# Interface edits in a minibinder against a DUF370 protein

The target is the DUF370 domain-containing protein of *Schwartzia succinivorans*.

Target sequence: MFLHIGGDYSVAFADILSIHDYEKTVKNAANRDFLEKRRESIIDISDSEPKSIIVTPDKLYISAISTLTLKGRMEKWMK

Starting binder sequence: EEEEEIELIAMVAMAAVTDEAEDGGGGDEFDELAENKKKAKKMLKKVKNPKVRKILKKQIKQYEVFLDLFKEAQ

The predicted pose of the binder on its target:
């Protein structure tokens, strides 16, 4: 089971640790500082305005697809 | 049991998505991983399927690593 998160990228459901709203996340200085320290692990795949951050064990993905849309895609797998 | 495995993996992934509860919302996005860890531990107590249990145990350890890194960055 894989979640498409934008561009040519998909992540296995089992690898998803969390999915966060991008703007809410970057409002906090501690979160921004953490992201900067982890920047080599960040894959920015947003071609437009960033909407979400997908956290996996190896990488953090910045996606233009909203958290609501990503949640809806995962719900389709459950039916 | 195999159908349960697929549904449980999907449920774990959906629980990882931050939802509602925004108001005043600064500062707690990555702190939500502490809640995800708690959810995973609760599910681990209920799940019997060995594949799903292995995934949950791995995720719990990965949540702990992330939370430690986040706290050290502060």
């Amino acid at each position: 089971m894989f979640l498409h998160i934008g561009g040519d990228y998909s992540v296995a459901f089992a690898d998803i640790l969390s999915i966060h709203d991008y703007e809410k996340t970057v409002k906090n200085a501690a979160n921004r500082d953490f992201l900067e320290k982890r920047r080599e692990s960040i894959i920015d795949i947003s071609d437009s305005e960033p909407k979400s951050i997908i956290v996996t064990p190896d990488k953090l993905y910045i996606s233009a697809i909203s958290t609501l849309t990503l949640k809806g895609r995962m719900e389709k797998w459950m039916k | 049991e195999e159908e349960e495995e697929i549904e449980l993996i999907a449920m774990v992934a959906m629980a990882a998505v931050t939802d509602e509860a925004e108001d005043g919302g600064g500062g707690d996005e990555f702190d939500e991983l502490a809640e995800n860890k708690k959810k995973a531990k609760k599910m681990l107590k209920k799940v019997k399927n060995p594949k799903v249990r292995k995934i949950l145990k791995k995720q719990i350890k990965q949540y702990e690593v992330f939370l430690d890194l986040f706290k050290e960055a502060q």

All structures and outcomes described here are computed predictions, and none has been verified by measurement.

## 1. Design A10T

There is reason to expect that A10T strengthens binding. In the binder's first helix, Ala10 touches only target Met78, whereas threonine also reaches Phe13 and Trp77. Fuller coverage of this hydrophobic patch probably outweighs the loss of binder Asp19's salt bridge to target Lys71 and binder Val17's contact with Met74. This becomes the working design.

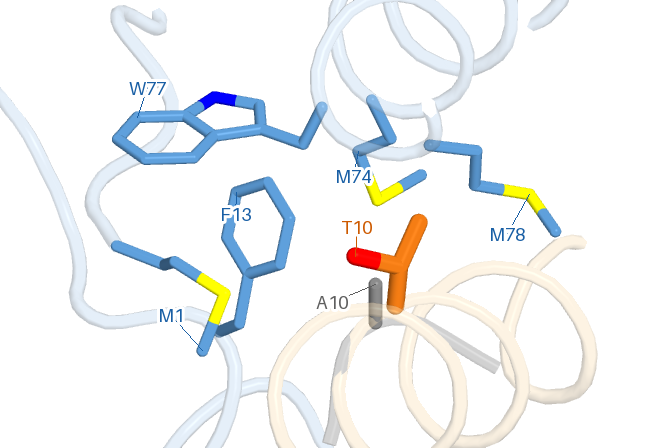
A10T, with the old side chain gray, the new one orange and target residues, including Phe13, Trp77 and Met78, blue. In every panel, a dashed line is a polar contact in that particular model; only those that persist from model to model count as bonds in the text.

## 2. Design F30S/A73V

Computed against the working design, F30S/A73V is negative for binding. Binder Phe30, in the second helix, nestles among target His20, Thr25, Asn31, Phe34, Leu35 and Val55, while serine makes no lasting contact. In the third helix, Val73 touches target Lys37 but loses alanine's Phe34 contact and backbone hydrogen bond. The missing ring is a plausible cause, although the edits are not separated. Neither is kept.

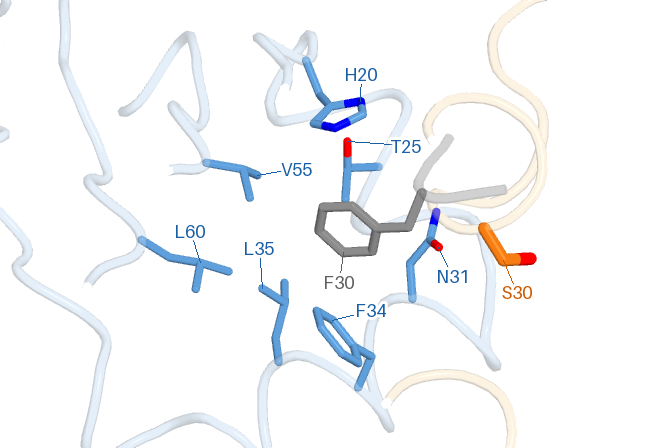
F30S beside target His20, Phe34, Leu35 and Val55.

## 3. Design F30T/Q59I

The F30T/Q59I pair is predicted to compromise affinity severely. It removes both the binder's Phe30 ring and the third-helix Gln59 amide, which hydrogen-bonds to the target backbone at Ala14 and Ile16. The complex cannot be placed reliably, so the new contacts are unknown, and the pair is discarded.

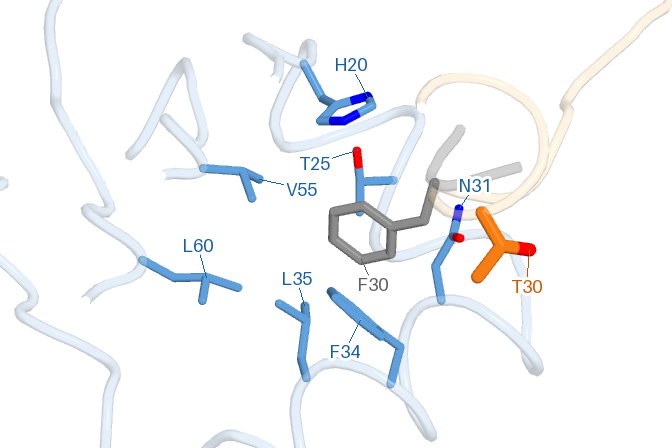
F30T near target His20, Phe34 and Leu35.

## 4. Design F30W/F70I

Following F30W/F70I, modelled binding is reduced. Binder Trp30 retains most of phenylalanine's neighbours and hydrogen-bonds to target Asn31, but loses Val55. In the third helix, Ile70 keeps target Phe34 and gives up Ala30. Either replacement may fit less well despite remaining hydrophobic, and the working design stands.

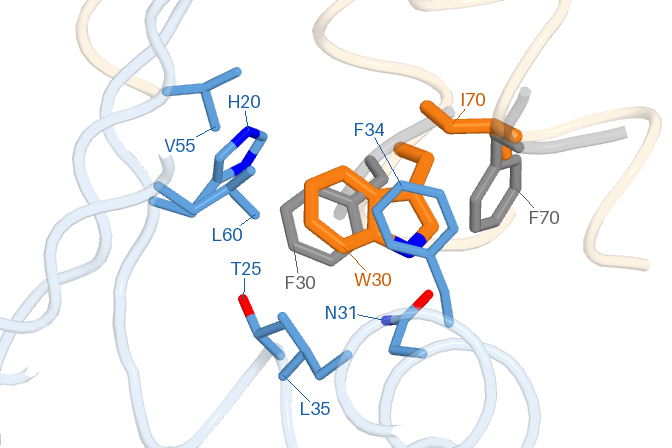
F30W/F70I with target Asn31, Phe34 and Val55.

## 5. Design I6V

I6V is expected to make binding neither stronger nor weaker. At this first-helix position, valine meets target Met1 and Trp77 just as isoleucine does, suggesting that the extra carbon is dispensable. The edit is not adopted.

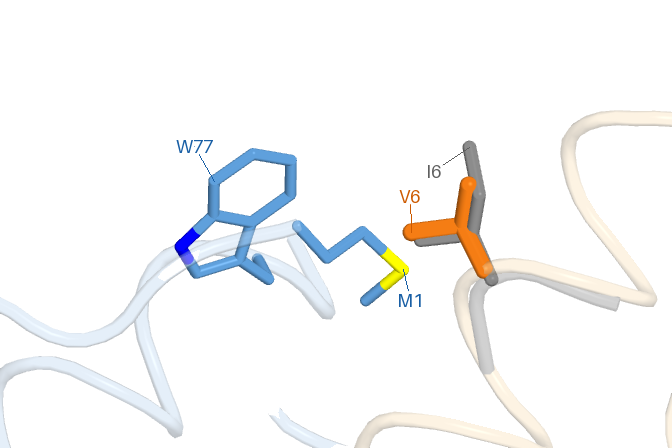
I6V beside target Met1 and Trp77.

## 6. Design Q59W

The computed effect of Q59W on binding is strongly negative. Binder Trp59 still hydrogen-bonds to the backbone of target Ala14 and lies against that residue, but the bond to Ile16 disappears, as does binder Ile55's contact with Ala14. A slender amide that can both donate and accept hydrogen bonds probably suits this backbone better than a bulky indole. Gln59 stays.

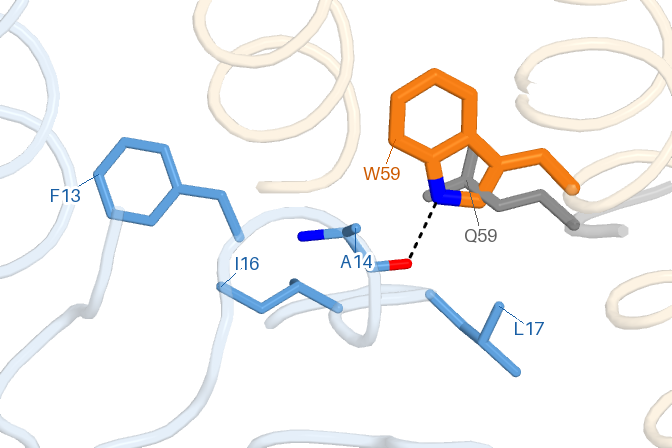
Q59W with target Phe13, Ala14, Ile16 and Leu17.

## 7. Design L69E

The L69E edit leaves predicted affinity about the same. Leu69, in the binder's third helix, only grazes target Phe34 and Arg38, while glutamate forms a salt bridge with Arg38. The cost of drawing both charges away from water may cancel their attraction. The edit is not kept.

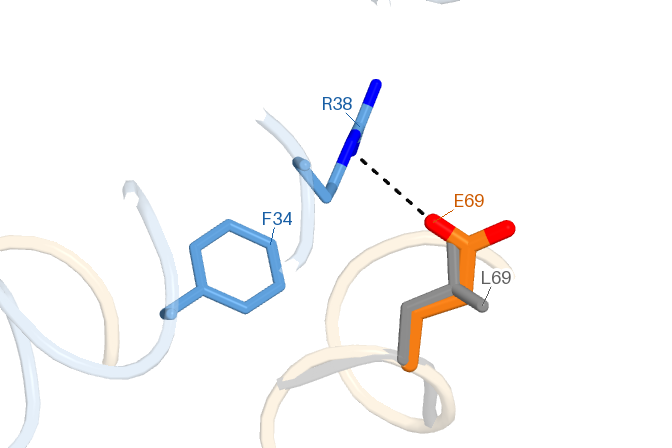
L69E near target Phe34 and Arg38.

## 8. Design E20S/E29M

Following E20S/E29M, predicted binding is greatly enhanced. In the binder's loop, Glu20 has no stable partner, whereas Ser20 hydrogen-bonds to the backbone of target Asp21 and, through its own backbone, to Lys24. In the second helix, Met29 gives up glutamate's Lys24 contact and hydrogen bonds to target His20. It still rests on His20 and Thr25, however, and now reaches Phe34 and Asn31, bonding to the latter through its backbone.

Nearby, binder Gly27 and Glu32 gain hydrogen bonds to target Asn31 and His20 respectively, while binder Phe30 loses His20 and Thr25. Serine may let the loop settle closer while methionine covers a partly nonpolar surface, but their contributions cannot be separated. Both join A10T in the working design.

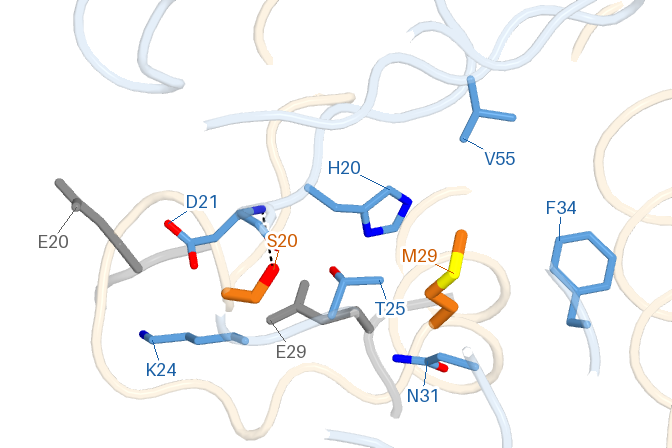
E20S/E29M with target His20, Asp21, Lys24, Asn31 and Phe34.

## 9. Design L69E

On the new working design, L69E is expected to leave binding essentially unchanged. Glutamate again replaces a glancing contact with a salt bridge to target Arg38, which binder Phe66 now also touches. This charge pair seems to offer little in either background, and Leu69 remains.

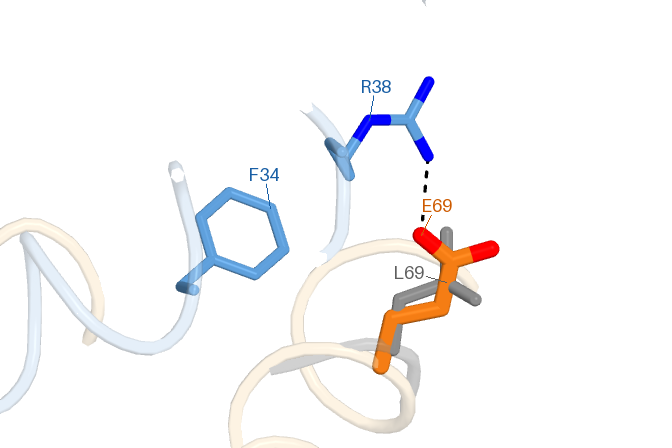
L69E beside target Phe34 and Arg38.

## 10. Design A13I

Computed against the working design, A13I is strongly negative for binding. Binder Ala13 sits against target Phe13, but isoleucine finds no steady contact. Along the first helix, binder Ile6 and Ile9 lose target Met1 to Glu7 and Thr10, and Thr10 loses target Trp77. The branched side chain probably lacks room and displaces the helix. The edit is rejected.

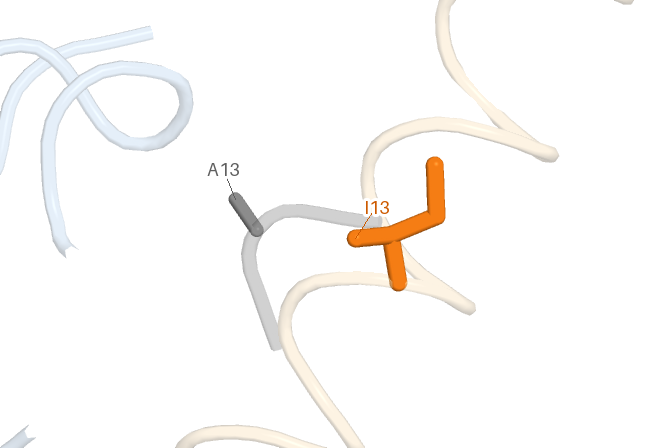
A13I, with the old binder laid onto the new pose and no target residue close enough to be drawn.

## 11. Design I9K

The I9K edit sharply compromises predicted affinity. Ile9, in the binder's first helix, leans on target Met1, a contact that lysine does not maintain. Binder Ala16 and Thr18 also lose their backbone hydrogen bonds with target Ile19, and Ala16 parts from Ile16. The hydrophobic contact may therefore help align a longer segment. Ile9 is retained.

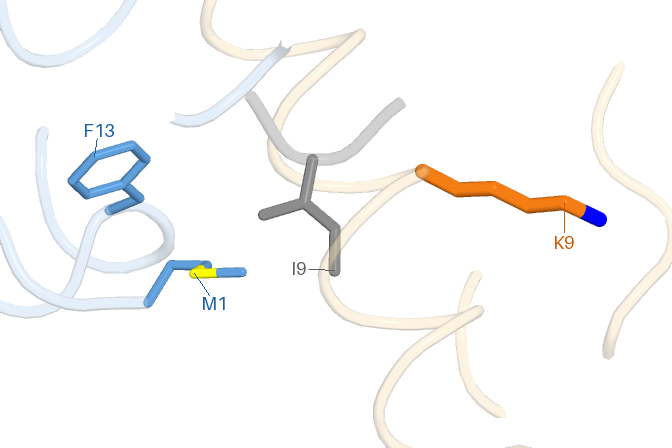
I9K near target Met1 and Phe13.

## 12. Design K58R

Following K58R, modelled binding is practically unaltered. Lys58, in the binder's third helix, has no persistent partner, while arginine pairs with target Asp15. As at position 69, an added salt bridge brings no evident benefit, and it is not carried forward.

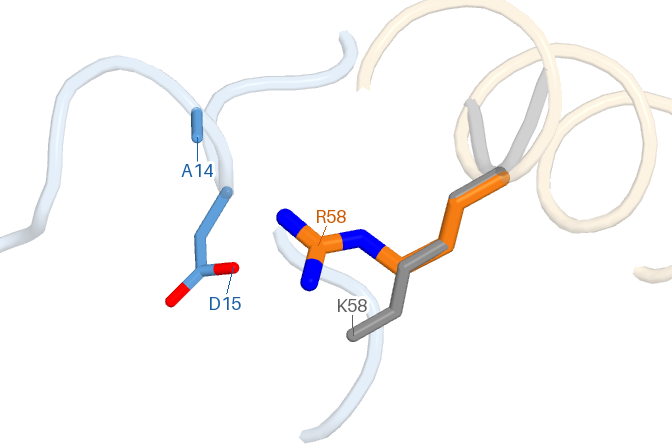
K58R beside target Ala14 and Asp15.

## 13. Design A16F/L33E

There is reason to expect that A16F/L33E makes binding much weaker. At the end of the first helix, Phe16 keeps the backbone bond to target Ile19 but trades Ile16 for Leu17. In the second helix, Glu33 hydrogen-bonds to target Ser18 and His20, where leucine only brushes Ser18. Meanwhile, binder Ser20, Gly27 and Met29 lose their respective links to target Asp21, Asn31 and Phe34. Either edit might unsettle the intervening loop, and both are dropped.

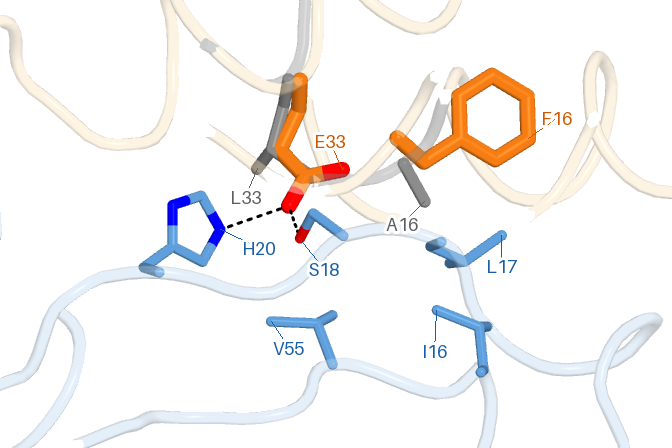
A16F/L33E with target Ile16, Leu17, Ser18 and His20.

## 14. Design E7K/M11R

The computed outcome of E7K/M11R is flat for binding. Both first-helix positions touch target Met78 before and after, perhaps because the aliphatic stems of lysine and arginine serve as well as the original side chains. The working design is unchanged.

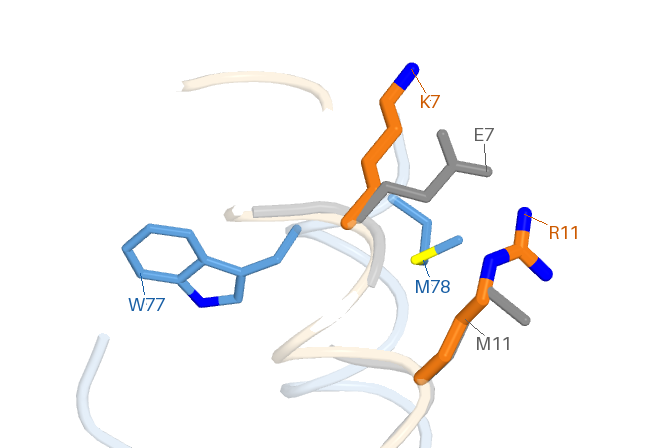
E7K/M11R near target Trp77 and Met78.

## 15. Design M14V

The M14V edit is predicted to preserve affinity. Valine keeps the first helix in contact with target Lys71, Met74, Glu75 and Met78, so methionine's length appears unnecessary against this target helix. With no gain, the edit is set aside.

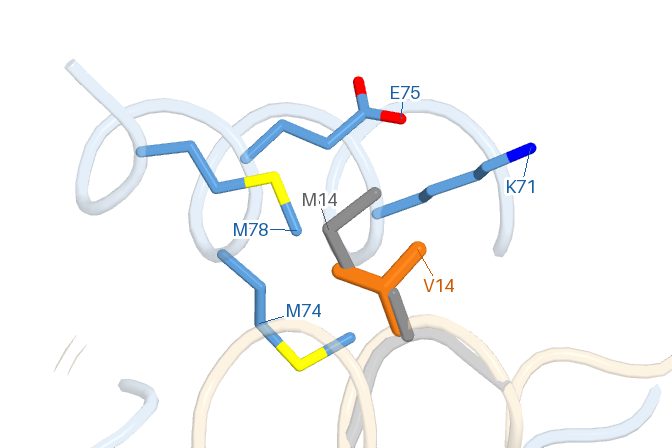
M14V beside target Lys71, Met74, Glu75 and Met78.

## 16. Design V17I

Following V17I, predicted binding is about the same. This binder loop residue keeps target Lys71 and exchanges Ile19 for Met74. Elsewhere, binder Ala73 gains a hydrogen bond to target Lys37, while Ser20 loses its bond to Asp21. These changes may offset one another, and Val17 stays.

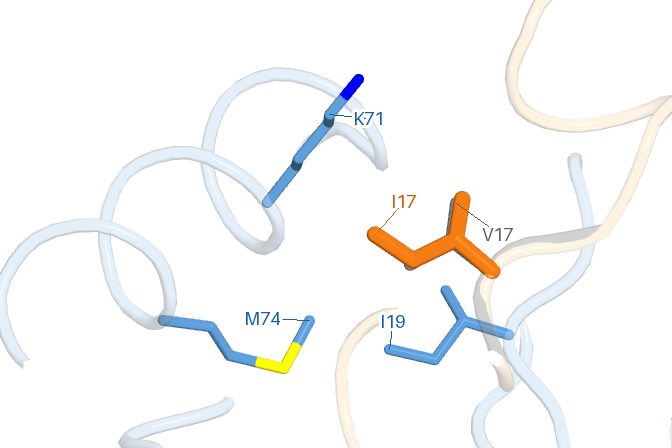
V17I with target Ile19, Lys71 and Met74.

## 17. Design D28E

D28E is expected to make binding far weaker. Binder Asp28, just before the second helix, skims target Asn28 and Asn31. The longer glutamate reaches Ala30, while binder Phe70 loses target Ala30 and Asn31, and binder Ala73 loses Lys37. Since the charge is unchanged, the added length may be crowding out the end of the third helix. The edit is rejected.

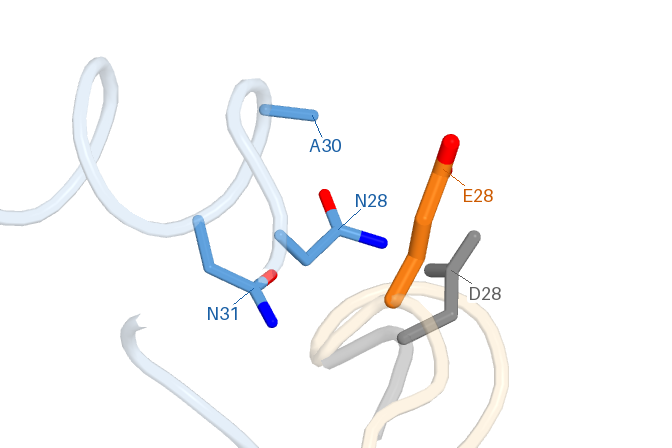
D28E near target Asn28, Ala30 and Asn31.

## 18. Design I9S

Computed against the working design, I9S is strongly unfavourable for binding. Serine loses target Met1, and binder Ala16 and Thr18 again lose their backbone pairing with target Ile19. A long charged residue and a small polar one thus behave alike, suggesting that isoleucine's hydrophobic surface is what matters. Ile9 stays.

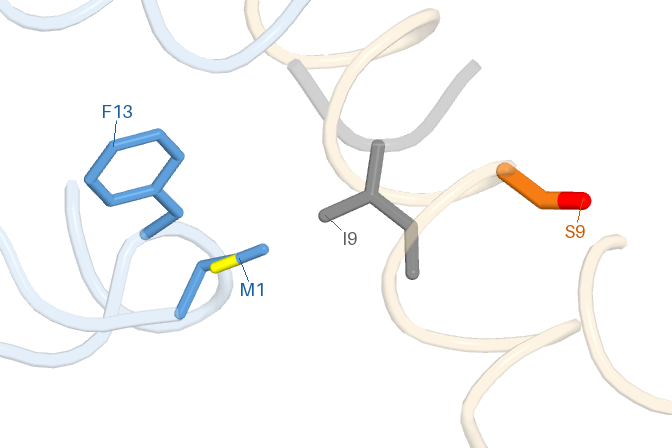
I9S beside target Met1 and Phe13.

## 19. Design E32Q/F70W

The E32Q/F70W pair greatly compromises modelled affinity. In the second helix, Gln32 preserves glutamate's interactions with target His20, and binder Trp70 still meets Ala30, Asn31 and Phe34, so the local contacts do not explain the result. Binder Ser20, Met29 and Gln59 lose their respective links to target Asp21, Phe34 and Leu17, hinting at a wider shift that cannot be assigned to either edit. Neither is adopted.

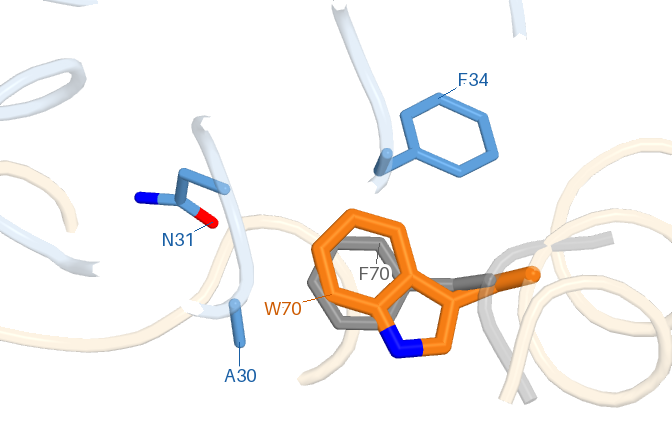
F70W with target Ala30, Asn31 and Phe34.

## The final design and what the predictions favor

The best design is A10T/E20S/E29M, from design 8. It is predicted to bind far better than the starting binder, and its interface is modelled with confidence.

Final binder sequence: EEEEEIELITMVAMAAVTDSAEDGGGGDMFDELAENKKKAKKMLKKVKNPKVRKILKKQIKQYEVFLDLFKEAQ

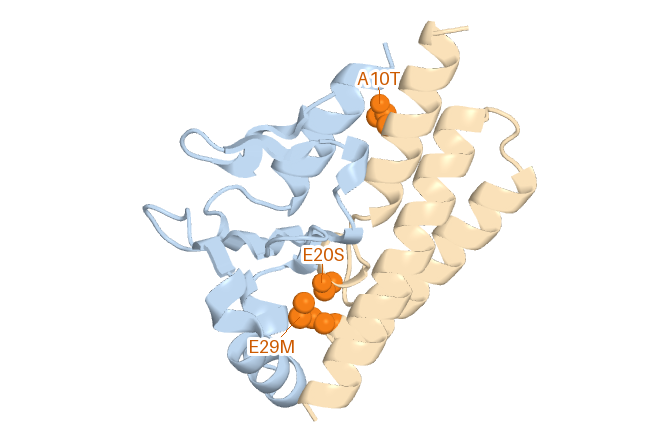
The final complex, with the target pale blue, the binder pale orange and side chains that differ from the start as orange spheres.

Against target Met1, Phe13, Trp77 and Met78, the predictions favor a closely fitting first helix, with hydrophobic Ile9, modestly sized Thr10 and small Ala13. Binder positions 6, 7, 11, 14 and 17 tolerate the replacements tried. Along the target's strand and the residues leading into it, the predictions favor backbone pairing by binder Ala16 and Thr18, and an amide at position 59. Binder Asn36 and Tyr63 also bond to this backbone, though neither is tested.

Around target His20, Asn31 and Phe34, the favored binder combines small, polar Ser20 with hydrophobic Met29 and retains Phe30 and Phe70, all on the evidence of paired edits. The untested binder Phe66 extends this nonpolar surface. The predictions argue against polar residues at position 9, bulk at 13 or 59, and a longer side chain at 28, and they show no benefit from salt bridges added at 58 or 69.